Target, an oxygenase from Bacillales (possibly one domain of it): MQTDVNSNADILKAIMGSYPTGVTIITTEDVEGKPAGLTANSFVSVSLEPLLVLFCVDARAGSLKAFRQAGRFAVHILAEDQNEVCWRFSSREPNKFDDVEWSWSERRLPILPQSLGLMECQTVQTVEAGDHTIFIGEVVHIEKTDKNPLLYFRRKVGSIPPNWFE
Starting binder, a minibinder of 88 residues: HLTEEERERAEELAELAEELGELAKKYSAEEIAESIREELADLGDDEDEAREFVREFLRAAAALGGPEVRATAYQILAVLEGNDPLNQ

Computed backbone of the complex, before any changes:
């Protein structure tokens, strides 16, 4: 008999993969003063008063320590033409930032250009939740453009189907 | 300035990046990654070394290829690591 725990985790991933989302890249400053970041779709809007958002980080992620130590993070909502950086920041390759255009914000957060939305946040709470840590942040700087989003569906990314705009 | 060895390696990697681009026209990144994963699993003790070679190839293809090849290479890297936005 297969263990139901492993089978249920695979089923959960399959179900959640069919729950379409946008895609984010979330960045911070690591303990050595270098940029760190990861691609995530666990981003959620939480509150409007105060402005709160959250995202989740795997306990085994190399960037977890950076997010804890920095106490702040920047969220980039990806536009439909950002599939390259989406996968770059999904990989565990070292030096993700070496050949990517980015800059430090006034709040010392790495900013990637061309996203459809940017939220710079101060971490107000973390919650240990199984094999992930939830980071809840208050938005202290926000910018938006009028771009179409990058969508995630079943381990692929793409654009809003054209008939959506009909 | 590149040494002769560096120039020859760059030419070899550019040819491989072009081949990856042609494969990506026929196969998804997931299909390519699964094929790679299956070949790596057959190597036993040599798997870690071969995996690092494949990673270096994909990184080089990303550096030398055009935008489509670069995106495909990074997607294959993420899939081979078991990563996607759900697993961050």
């Amino acid at each position: 008999m297969q263990t139901d725990v492993n089978s249920n985790a695979d089923i959960l991933k399959a179900i959640m993969g069919s729950y379409p989302t946008g895609v984010t890249i979330i960045t911070t400053e690591d303990v050595e003063g270098k940029p760190a970041g990861l691609t995530a779709n666990s981003f959620v809007s939480v509150s409007l008063e105060p402005l709160l958002v959250l995202f989740c980080v795997d306990a085994r992620a190399g960037s977890l320590k950076a997010f804890r130590q920095a106490g702040r993070f920047a969220v980039h909502i990806l536009a439909e033409d950002q599939n390259e950086v989406c996968w770059r920041f999904s990989s565990r390759e070292p030096n993700k930032f070496d050949d990517v255009e980015w800059s430090w914000s006034e709040r010392r957060l790495p900013i990637l250009p061309q996203s459809l939305g940017l939220m710079e946040c101060q971490t107000v709470q973390t919650v240990e939740a199984g094999d992930h840590t939830i980071f809840i942040g208050e938005v202290v700087h926000i910018e938006k453009t009028d771009k179409n989003p990058l969508l995630y569906f079943r381990r692929k990314v793409g654009s809003i189907p054209p008939n959506w705009f009909e | 300035h590149l040494t002769e060895e560096e120039r020859e390696r760059a030419e070899e990697l550019a040819e491989l990046a072009e081949e990856l681009g042609e494969l990506a026209k026929k196969y998804s990144a997931e299909e390519i990654a699964e094929s790679i994963r299956e070949e790596l699993a057959d190597l036993g003790d040599d798997e870690d070394e071969a995996r690092e070679f494949v990673r270096e190839f994909l990184r080089a293809a990303a550096a030398l290829g055009g935008p489509e090849v670069r995106a495909t290479a990074y997607q294959i890297l993420a899939v081979l690591e078991g990563n996607d936005p759900l697993n961050q």

The site on the target combines several surfaces. Helices supply Leu12, Lys13 and Met16, and the stretch from Asn83 to Ser90, which includes Glu84, Trp87 and Arg88. Strands supply Leu38, Thr39, Ala40, Cys56, Val57, Asp58, His132, Tyr152, Lys156 and Val157. Loops add Val23, Asn41, Arg155 and the run Ser91, Arg92, Glu93, Pro94. It is a mixed surface, with exposed aromatic rings beside both acidic and basic side chains.

Every structure and every outcome below is computed; nothing here has been measured in a laboratory. Each step tries one or more substitutions on the incumbent, the best design so far. The starting binder is the first incumbent, and the model cannot place it on the target with confidence, so its contacts are unknown.

## Step 1: L77F/L86M

What follows when binder Leu77, in helix 4, becomes phenylalanine and Leu86, in the loop after that helix, becomes methionine? Both old residues are nonpolar, and neither has a reliable contact to report.

Prediction: The double substitution is predicted to bind about as well as the incumbent, which stays. The new pose is no more trustworthy than the old. One nonpolar side chain replaces another at both positions, which may be why little changes.

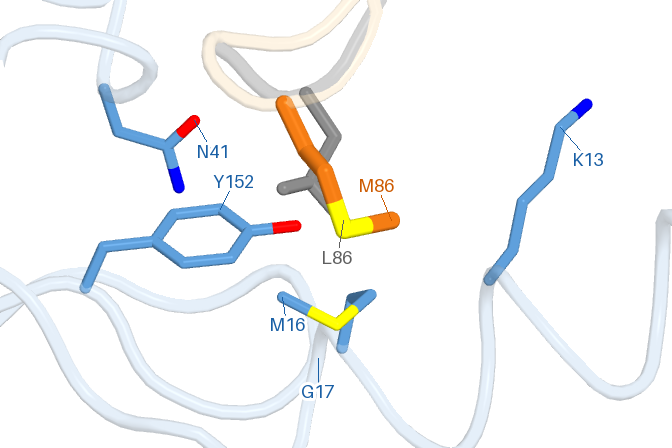
Close-up of L86M, with the old side chain gray, the new one orange and the target's Lys13, Met16, Gly17, Asn41 and Tyr152 blue. The close-ups each come from a single predicted structure, whose polar contacts are dashed; the text counts only contacts that most of the models share.

## Step 2: R59N/Y74Q

Can binder Arg59, in helix 3, become asparagine while Tyr74, in helix 4, becomes glutamine? The contacts of the old residues are still unknown, but a positive charge and an aromatic ring are both given up.

Prediction: This pair is a poorer predicted binder, and the incumbent stays. No dependable pose emerges to show why. Losing the charge, the ring or both could be responsible, and the step cannot separate them.

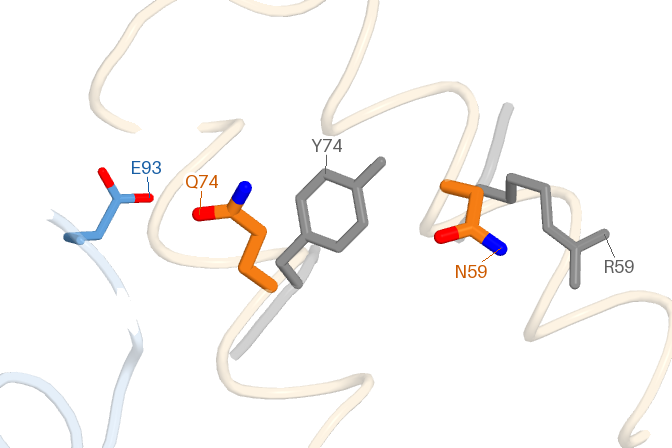
Close-up of Y74Q and R59N, with the old binder laid onto the new pose and the target's Glu93 drawn.

## Step 3: R59V

What if Arg59 alone changes, this time to valine? The substitution swaps a long, positively charged side chain for a short, nonpolar one, again from an incumbent without a reliable pose.

Prediction: The valine design is less likely to bind, by the model, so Arg59 is kept. Contacts remain undefined. The missing positive charge is a plausible cause, since the site includes acidic residues.

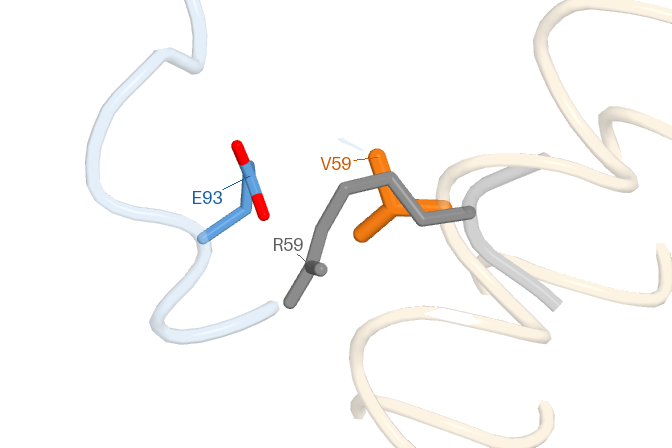
Close-up of R59V, with the target's Glu93 drawn.

## Step 4: A71L/P85R

How does the binder respond when Ala71, in helix 4, grows to leucine and Pro85, in the following loop, becomes arginine? One substitution adds nonpolar bulk; the other replaces a rigid residue with a long, charged one.

Prediction: Together they underperform the incumbent in silico, and neither is carried forward. With no confident placement before or after, the contacts offer no explanation, and the blame cannot be assigned to either position.

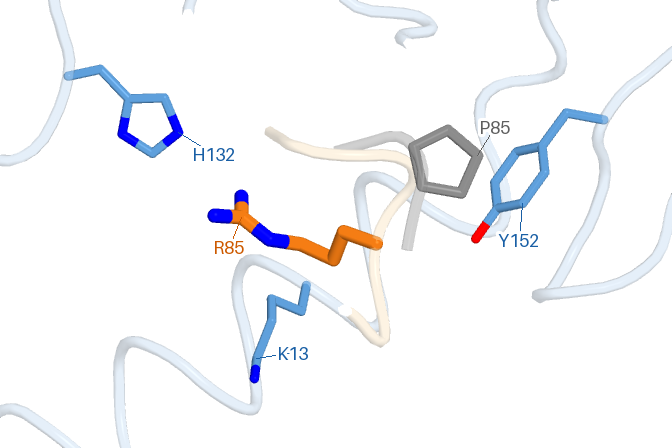
Close-up of P85R, with the old binder laid onto the new pose and the target's Lys13, His132 and Tyr152 drawn.

## Step 5: Q75H/P85V

Suppose Gln75, in helix 4, becomes histidine and Pro85 becomes valine. What might an aromatic ring at one position and a small, branched nonpolar side chain at the other do? The old residues have no known contacts.

Prediction: The pair outperforms the incumbent in silico and replaces it. Now the model commits to a pose. His75 lies against target Trp87, while Val85 meets Val23, Thr39, Asn41, Trp87 and Tyr152. Nonpolar and aromatic contact probably helps, though the two substitutions' shares are unknown.

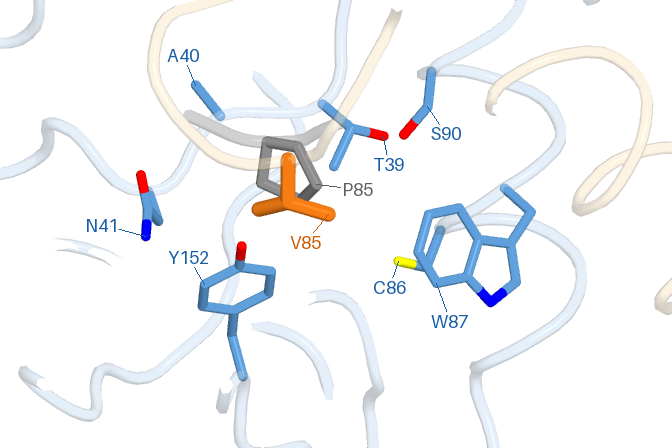
Close-up of P85V, with the target's Thr39, Ala40, Asn41, Cys86, Trp87, Ser90 and Tyr152 drawn.

## Step 6: E81W

Should Glu81, near the end of helix 4, become tryptophan? The glutamate side chain hydrogen-bonds to the backbone of target Arg92 and packs against that residue, but it also sits close to Glu93, which carries the same negative charge.

Prediction: No clear change in binding is predicted, and the incumbent stays. Trp81 only grazes Arg92. Nearby, Asn83 trades its side-chain hydrogen bond to the Ser90 backbone for a backbone-to-backbone one, and Asp84 loses its contacts with Tyr152. Relief from the like charges may offset these losses.

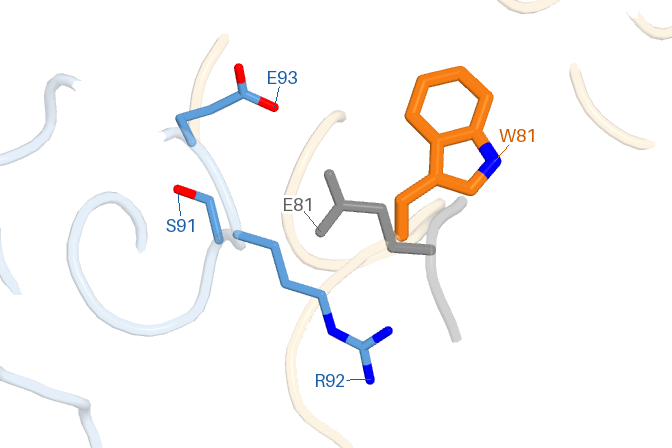
Close-up of E81W, with the target's Ser91, Arg92 and Glu93 drawn.

## Step 7: L86N

Does the loop residue Leu86 need to be nonpolar? It rests against target Lys13, Met16 and Tyr152, and this substitution offers a smaller, polar asparagine.

Prediction: The asparagine design comes out level with the incumbent, which is retained. Asn86 keeps Tyr152 but loses Lys13 and Met16. Elsewhere, His75 gains a hydrogen bond to the backbone of Arg155, which may compensate for the reduced packing.

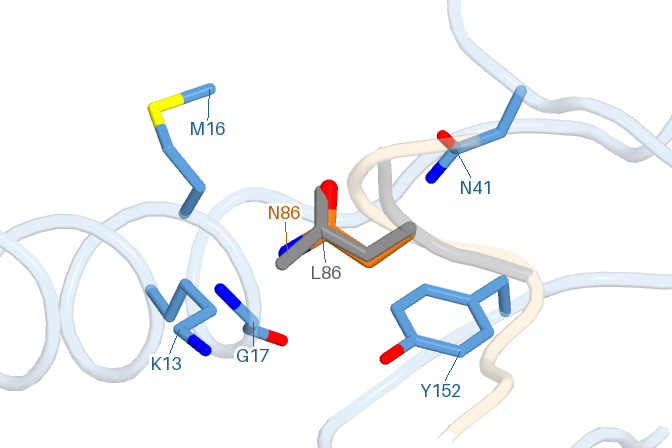
Close-up of L86N, with the target's Lys13, Met16, Gly17, Asn41 and Tyr152 drawn.

## Step 8: L77E

What does a negative charge do at position 77 in helix 4? In the incumbent, Leu77 packs against target Glu93, and the substitution puts glutamate there.

Prediction: A loss in binding is predicted, and Leu77 stays. The model no longer gives a trustworthy pose, so new contacts cannot be read. Repulsion between Glu77 and the acidic Glu93 is a likely contributor.

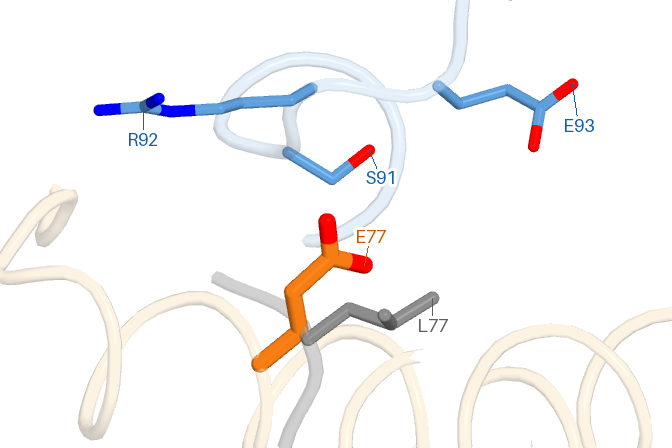
Close-up of L77E, with the target's Ser91, Arg92 and Glu93 drawn.

## Step 9: N83S

Can the loop residue Asn83 be shortened to serine? Its side chain hydrogen-bonds to the backbone of target Ser90 and also to Arg92.

Prediction: The serine version is predicted to bind about equally well, so the incumbent is unchanged. Ser83 makes only marginal contact with Ser90 and Arg92, presumably because it is shorter. The backbone of binder Glu81 picks up a hydrogen bond to Arg92, perhaps covering part of the loss.

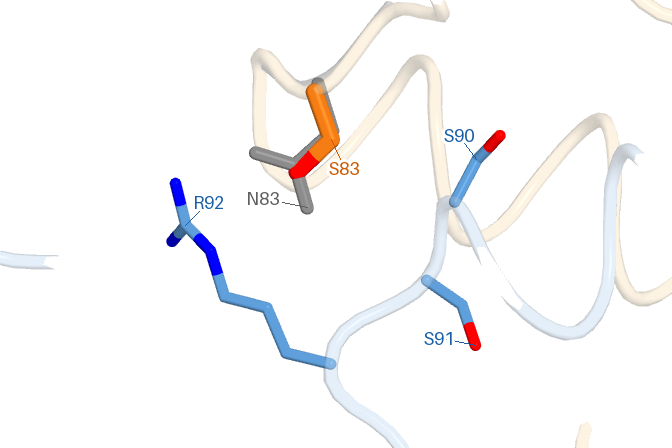
Close-up of N83S, with the target's Ser90, Ser91 and Arg92 drawn.

## Step 10: L86Y

What if position 86 becomes aromatic instead? Leu86 still packs on target Lys13, Met16 and Tyr152, and tyrosine brings a larger ring with a polar hydroxyl.

Prediction: The tyrosine design is predicted to bind better and becomes the incumbent. Tyr86 touches the same three residues. Binder Asn87 gains a hydrogen bond to His132, while Gln88 gives up its packing on Thr39. The larger aromatic surface probably suits this patch.

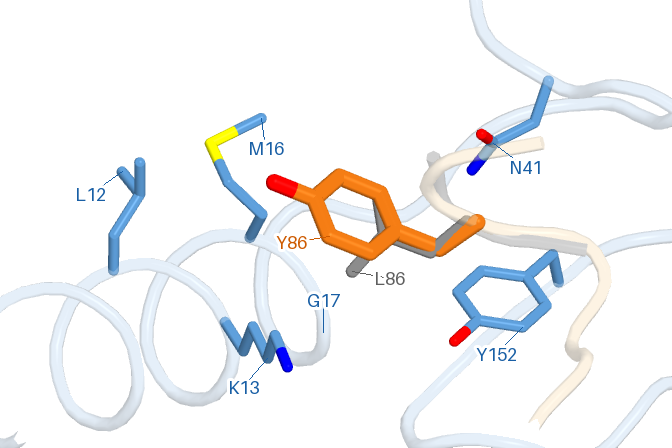
Close-up of L86Y, with the target's Leu12, Lys13, Met16, Gly17, Asn41 and Tyr152 drawn.

## Step 11: E81Q

Is the charge on Glu81 needed, or only its shape? The side chain hydrogen-bonds to the Arg92 backbone and packs on Arg92, the residue's own backbone also bonds to Arg92, and target Glu93 lies uncomfortably close. Glutamine is nearly the same size but neutral.

Prediction: By the model, the neutral version is more likely to bind, and it is carried forward. Gln81 keeps its side-chain bond to the Arg92 backbone and its packing, loses the backbone bond, and now hydrogen-bonds to Glu93. Removing the like charge probably turns a repulsive neighbor into a partner.

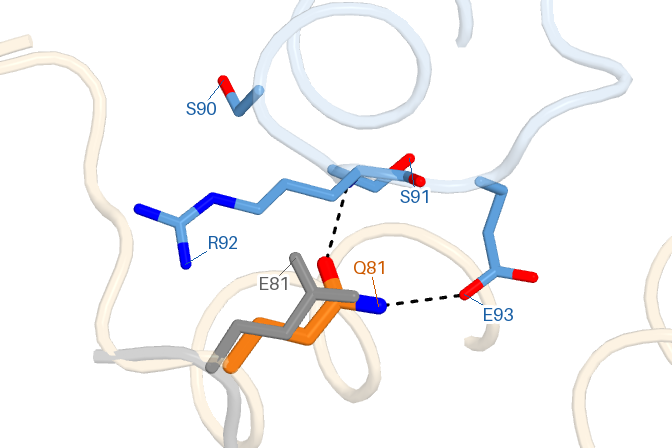
Close-up of E81Q, with the target's Ser90, Ser91, Arg92 and Glu93 drawn.

## Step 12: A78Y

Is there room for a large ring at position 78 in helix 4? Ala78 packs closely on target Ser90, and the substitution introduces tyrosine.

Prediction: A large loss in binding is predicted, and Ala78 remains. The confident pose disappears, leaving no new contacts to describe. Tyrosine is probably too bulky for the space that alanine occupies.

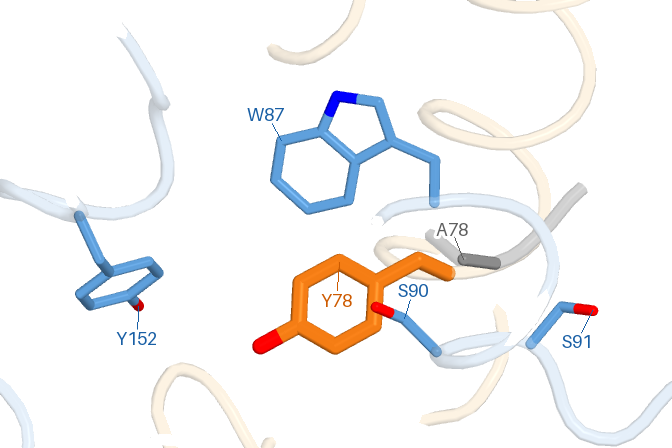
Close-up of A78Y, with the target's Trp87, Ser90, Ser91 and Tyr152 drawn.

## Step 13: H75M

Could methionine do the work of His75? The histidine packs against target Trp87, and methionine is flexible and nonpolar, without a ring.

Prediction: The methionine design is a poorer predicted binder, so His75 is kept. Met75 still packs on Trp87, and binder Asp84 even gains a salt bridge with Arg155. The contacts therefore do not account for the result; the lost aromatic, polar ring is only a possible reason.

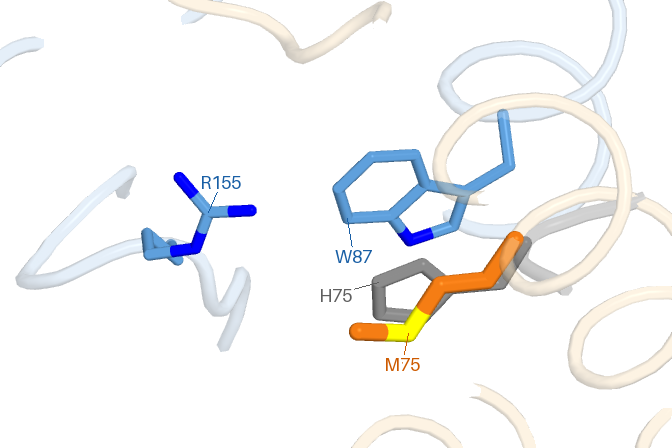
Close-up of H75M, with the target's Trp87 and Arg155 drawn.

## Step 14: A78I

Would a medium-sized nonpolar residue fit at position 78? Ala78 still sits against target Ser90, and isoleucine is larger and branched.

Prediction: The isoleucine design is predicted to bind far worse, and the incumbent stands. Ile78 reaches Trp87, Ser90 and Ser91, and Asn83 now packs on Arg92. However, Tyr74 loses Glu93 and Val85 loses Val23. The extra bulk probably disturbs the neighboring fit.

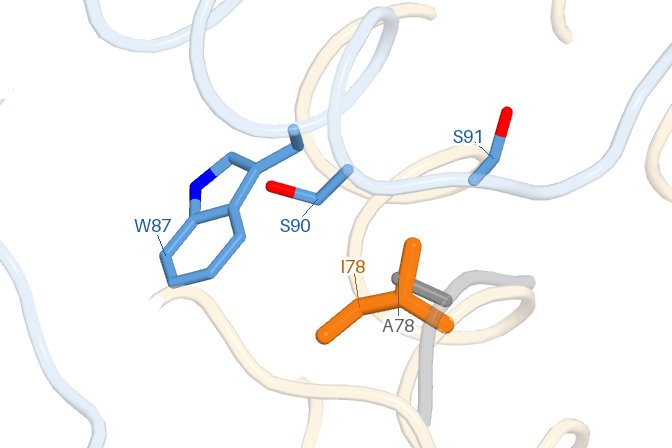
Close-up of A78I, with the target's Trp87, Ser90 and Ser91 drawn.

## Step 15: E30V/A71S

What happens if Glu30, in helix 2, becomes valine while Ala71, in helix 4, becomes serine? Glu30 forms a salt bridge with target Arg155, and Ala71 packs on target Glu84.

Prediction: This pair is a better predicted binder and becomes the incumbent. Val30 packs on Arg155, while Ser71 stays against Glu84 and hydrogen-bonds to target Asn83. Binder Glu34 takes up a salt bridge with Arg155, and His75 bonds to that residue's backbone; Tyr74 loses Glu93. The new polar contacts may help, but the step does not show which substitution matters more.

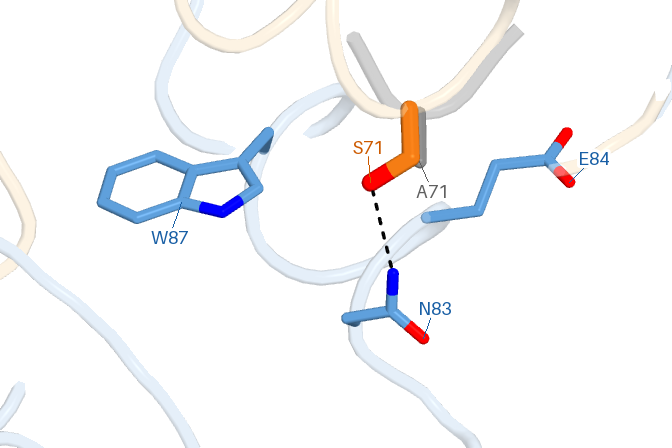
Close-up of A71S, with the target's Asn83, Glu84 and Trp87 drawn.

## Step 16: Y86F

Does Tyr86 need its hydroxyl? The tyrosine packs on target Lys13, Met16 and Tyr152, and phenylalanine keeps the ring but drops the polar group.

Prediction: The phenylalanine design underperforms in silico, and Tyr86 stays. Phe86 leaves Lys13 and Met16 for Val23, Thr39, Ala40, Asn41, Cys86 and Trp87, keeping Tyr152. Asp84 swaps its side-chain contacts with Tyr152 for a backbone hydrogen bond and gains a salt bridge with Arg155, while Val85 loses Val23. More contacts do not mean a better prediction here; without its polar group, the ring may simply favor a different, less suitable place.

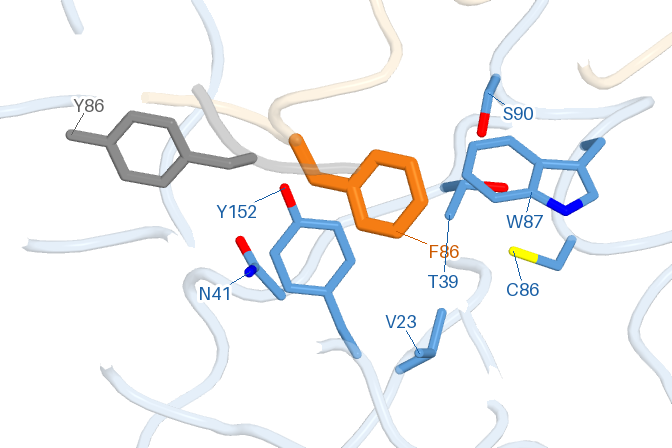
Close-up of Y86F, with the target's Val23, Thr39, Asn41, Cys86, Trp87, Ser90 and Tyr152 drawn.

## Step 17: V30S

Can Val30 in helix 2 be made small and polar? It packs on target Arg155, and the substitution is serine.

Prediction: Weaker binding is predicted, so the valine is retained. Ser30 has only slight contact with Arg155. The Glu34 salt bridge and the His75 hydrogen bond to the same target residue both vanish. Serine's smaller nonpolar surface probably gives Arg155 less to rest against.

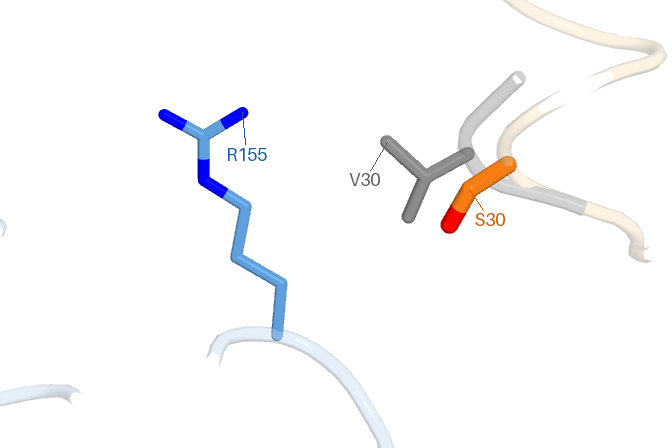
Close-up of V30S, with the target's Arg155 drawn.

## Step 18: Y74W

What does an even larger aromatic ring do at position 74 in helix 4? Tyr74 packs on target Trp87 and Arg88 and hydrogen-bonds to Arg88, and tryptophan takes its place.

Prediction: A gain in binding is predicted, and Trp74 joins the incumbent. The hydrogen bond to Arg88 goes, but Trp74 packs on Glu84, Trp87, Arg88, Ser91 and Glu93, and binder Arg55 now packs on Glu93 too. The broader aromatic surface probably outweighs the lost bond.

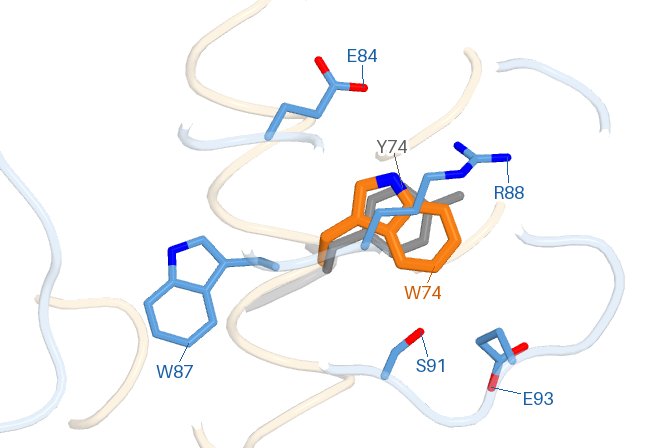
Close-up of Y74W, with the target's Glu84, Trp87, Arg88, Ser91 and Glu93 drawn.

## The best design and what this target wants

The last incumbent is the best design overall. It carries E30V, A71S, Y74W, Q75H, E81Q, P85V and L86Y, has a confident predicted pose, and is predicted to bind far better than the starting binder.

Best design: HLTEEERERAEELAELAEELGELAKKYSAVEIAESIREELADLGDDEDEAREFVREFLRAAAALGGPEVRSTAWHILAVLQGNDVYNQ

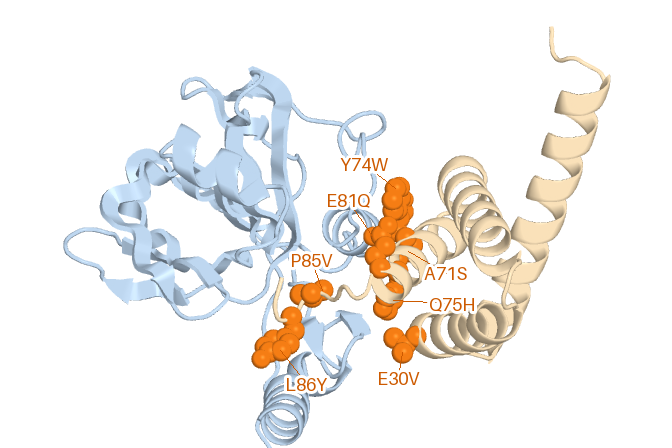
The whole final complex, with the target pale blue, the binder pale orange and the side chains that differ from the start as orange spheres.

The predictions favor a binder whose helix 4 and following loop carry most of the interface. Position 74 wants a broad aromatic side chain against Trp87, Arg88 and their neighbors: tryptophan beats tyrosine there, and glutamine was tried only alongside another change. Position 75 favors histidine over methionine, although its gain over glutamine came together with P85V. That same pairing leaves the benefit of valine at 85 likely but unproven, even though it touches several target residues.

Position 78 should stay small. Both isoleucine and tyrosine bring large predicted losses, so alanine against Ser90 is the safe choice. At position 86, tyrosine is preferred over leucine and phenylalanine, which suggests that both the ring and its polar group matter beside Lys13, Met16 and Tyr152.

Charge needs care around Glu93. Neutral glutamine at 81 is favored over glutamate, and glutamate at 77 is predicted to hurt. Positive charge suits this area: in the final pose, Arg55 and Arg59 both form salt bridges with Glu93, and replacing Arg59 with valine is predicted to cost binding. Arg70 similarly pairs with Glu84.

Near Arg155, valine at position 30 is favored over serine, but its advantage over the original glutamate is not isolated, because it arrived with A71S. In the loop, Asn83, Asp84, Asn87 and Gln88 supply polar contacts, though shortening Asn83 to serine made little predicted difference. What to avoid, then, is bulk at 78, negative charge facing Glu93, and the assumption that more contacts always mean better binding.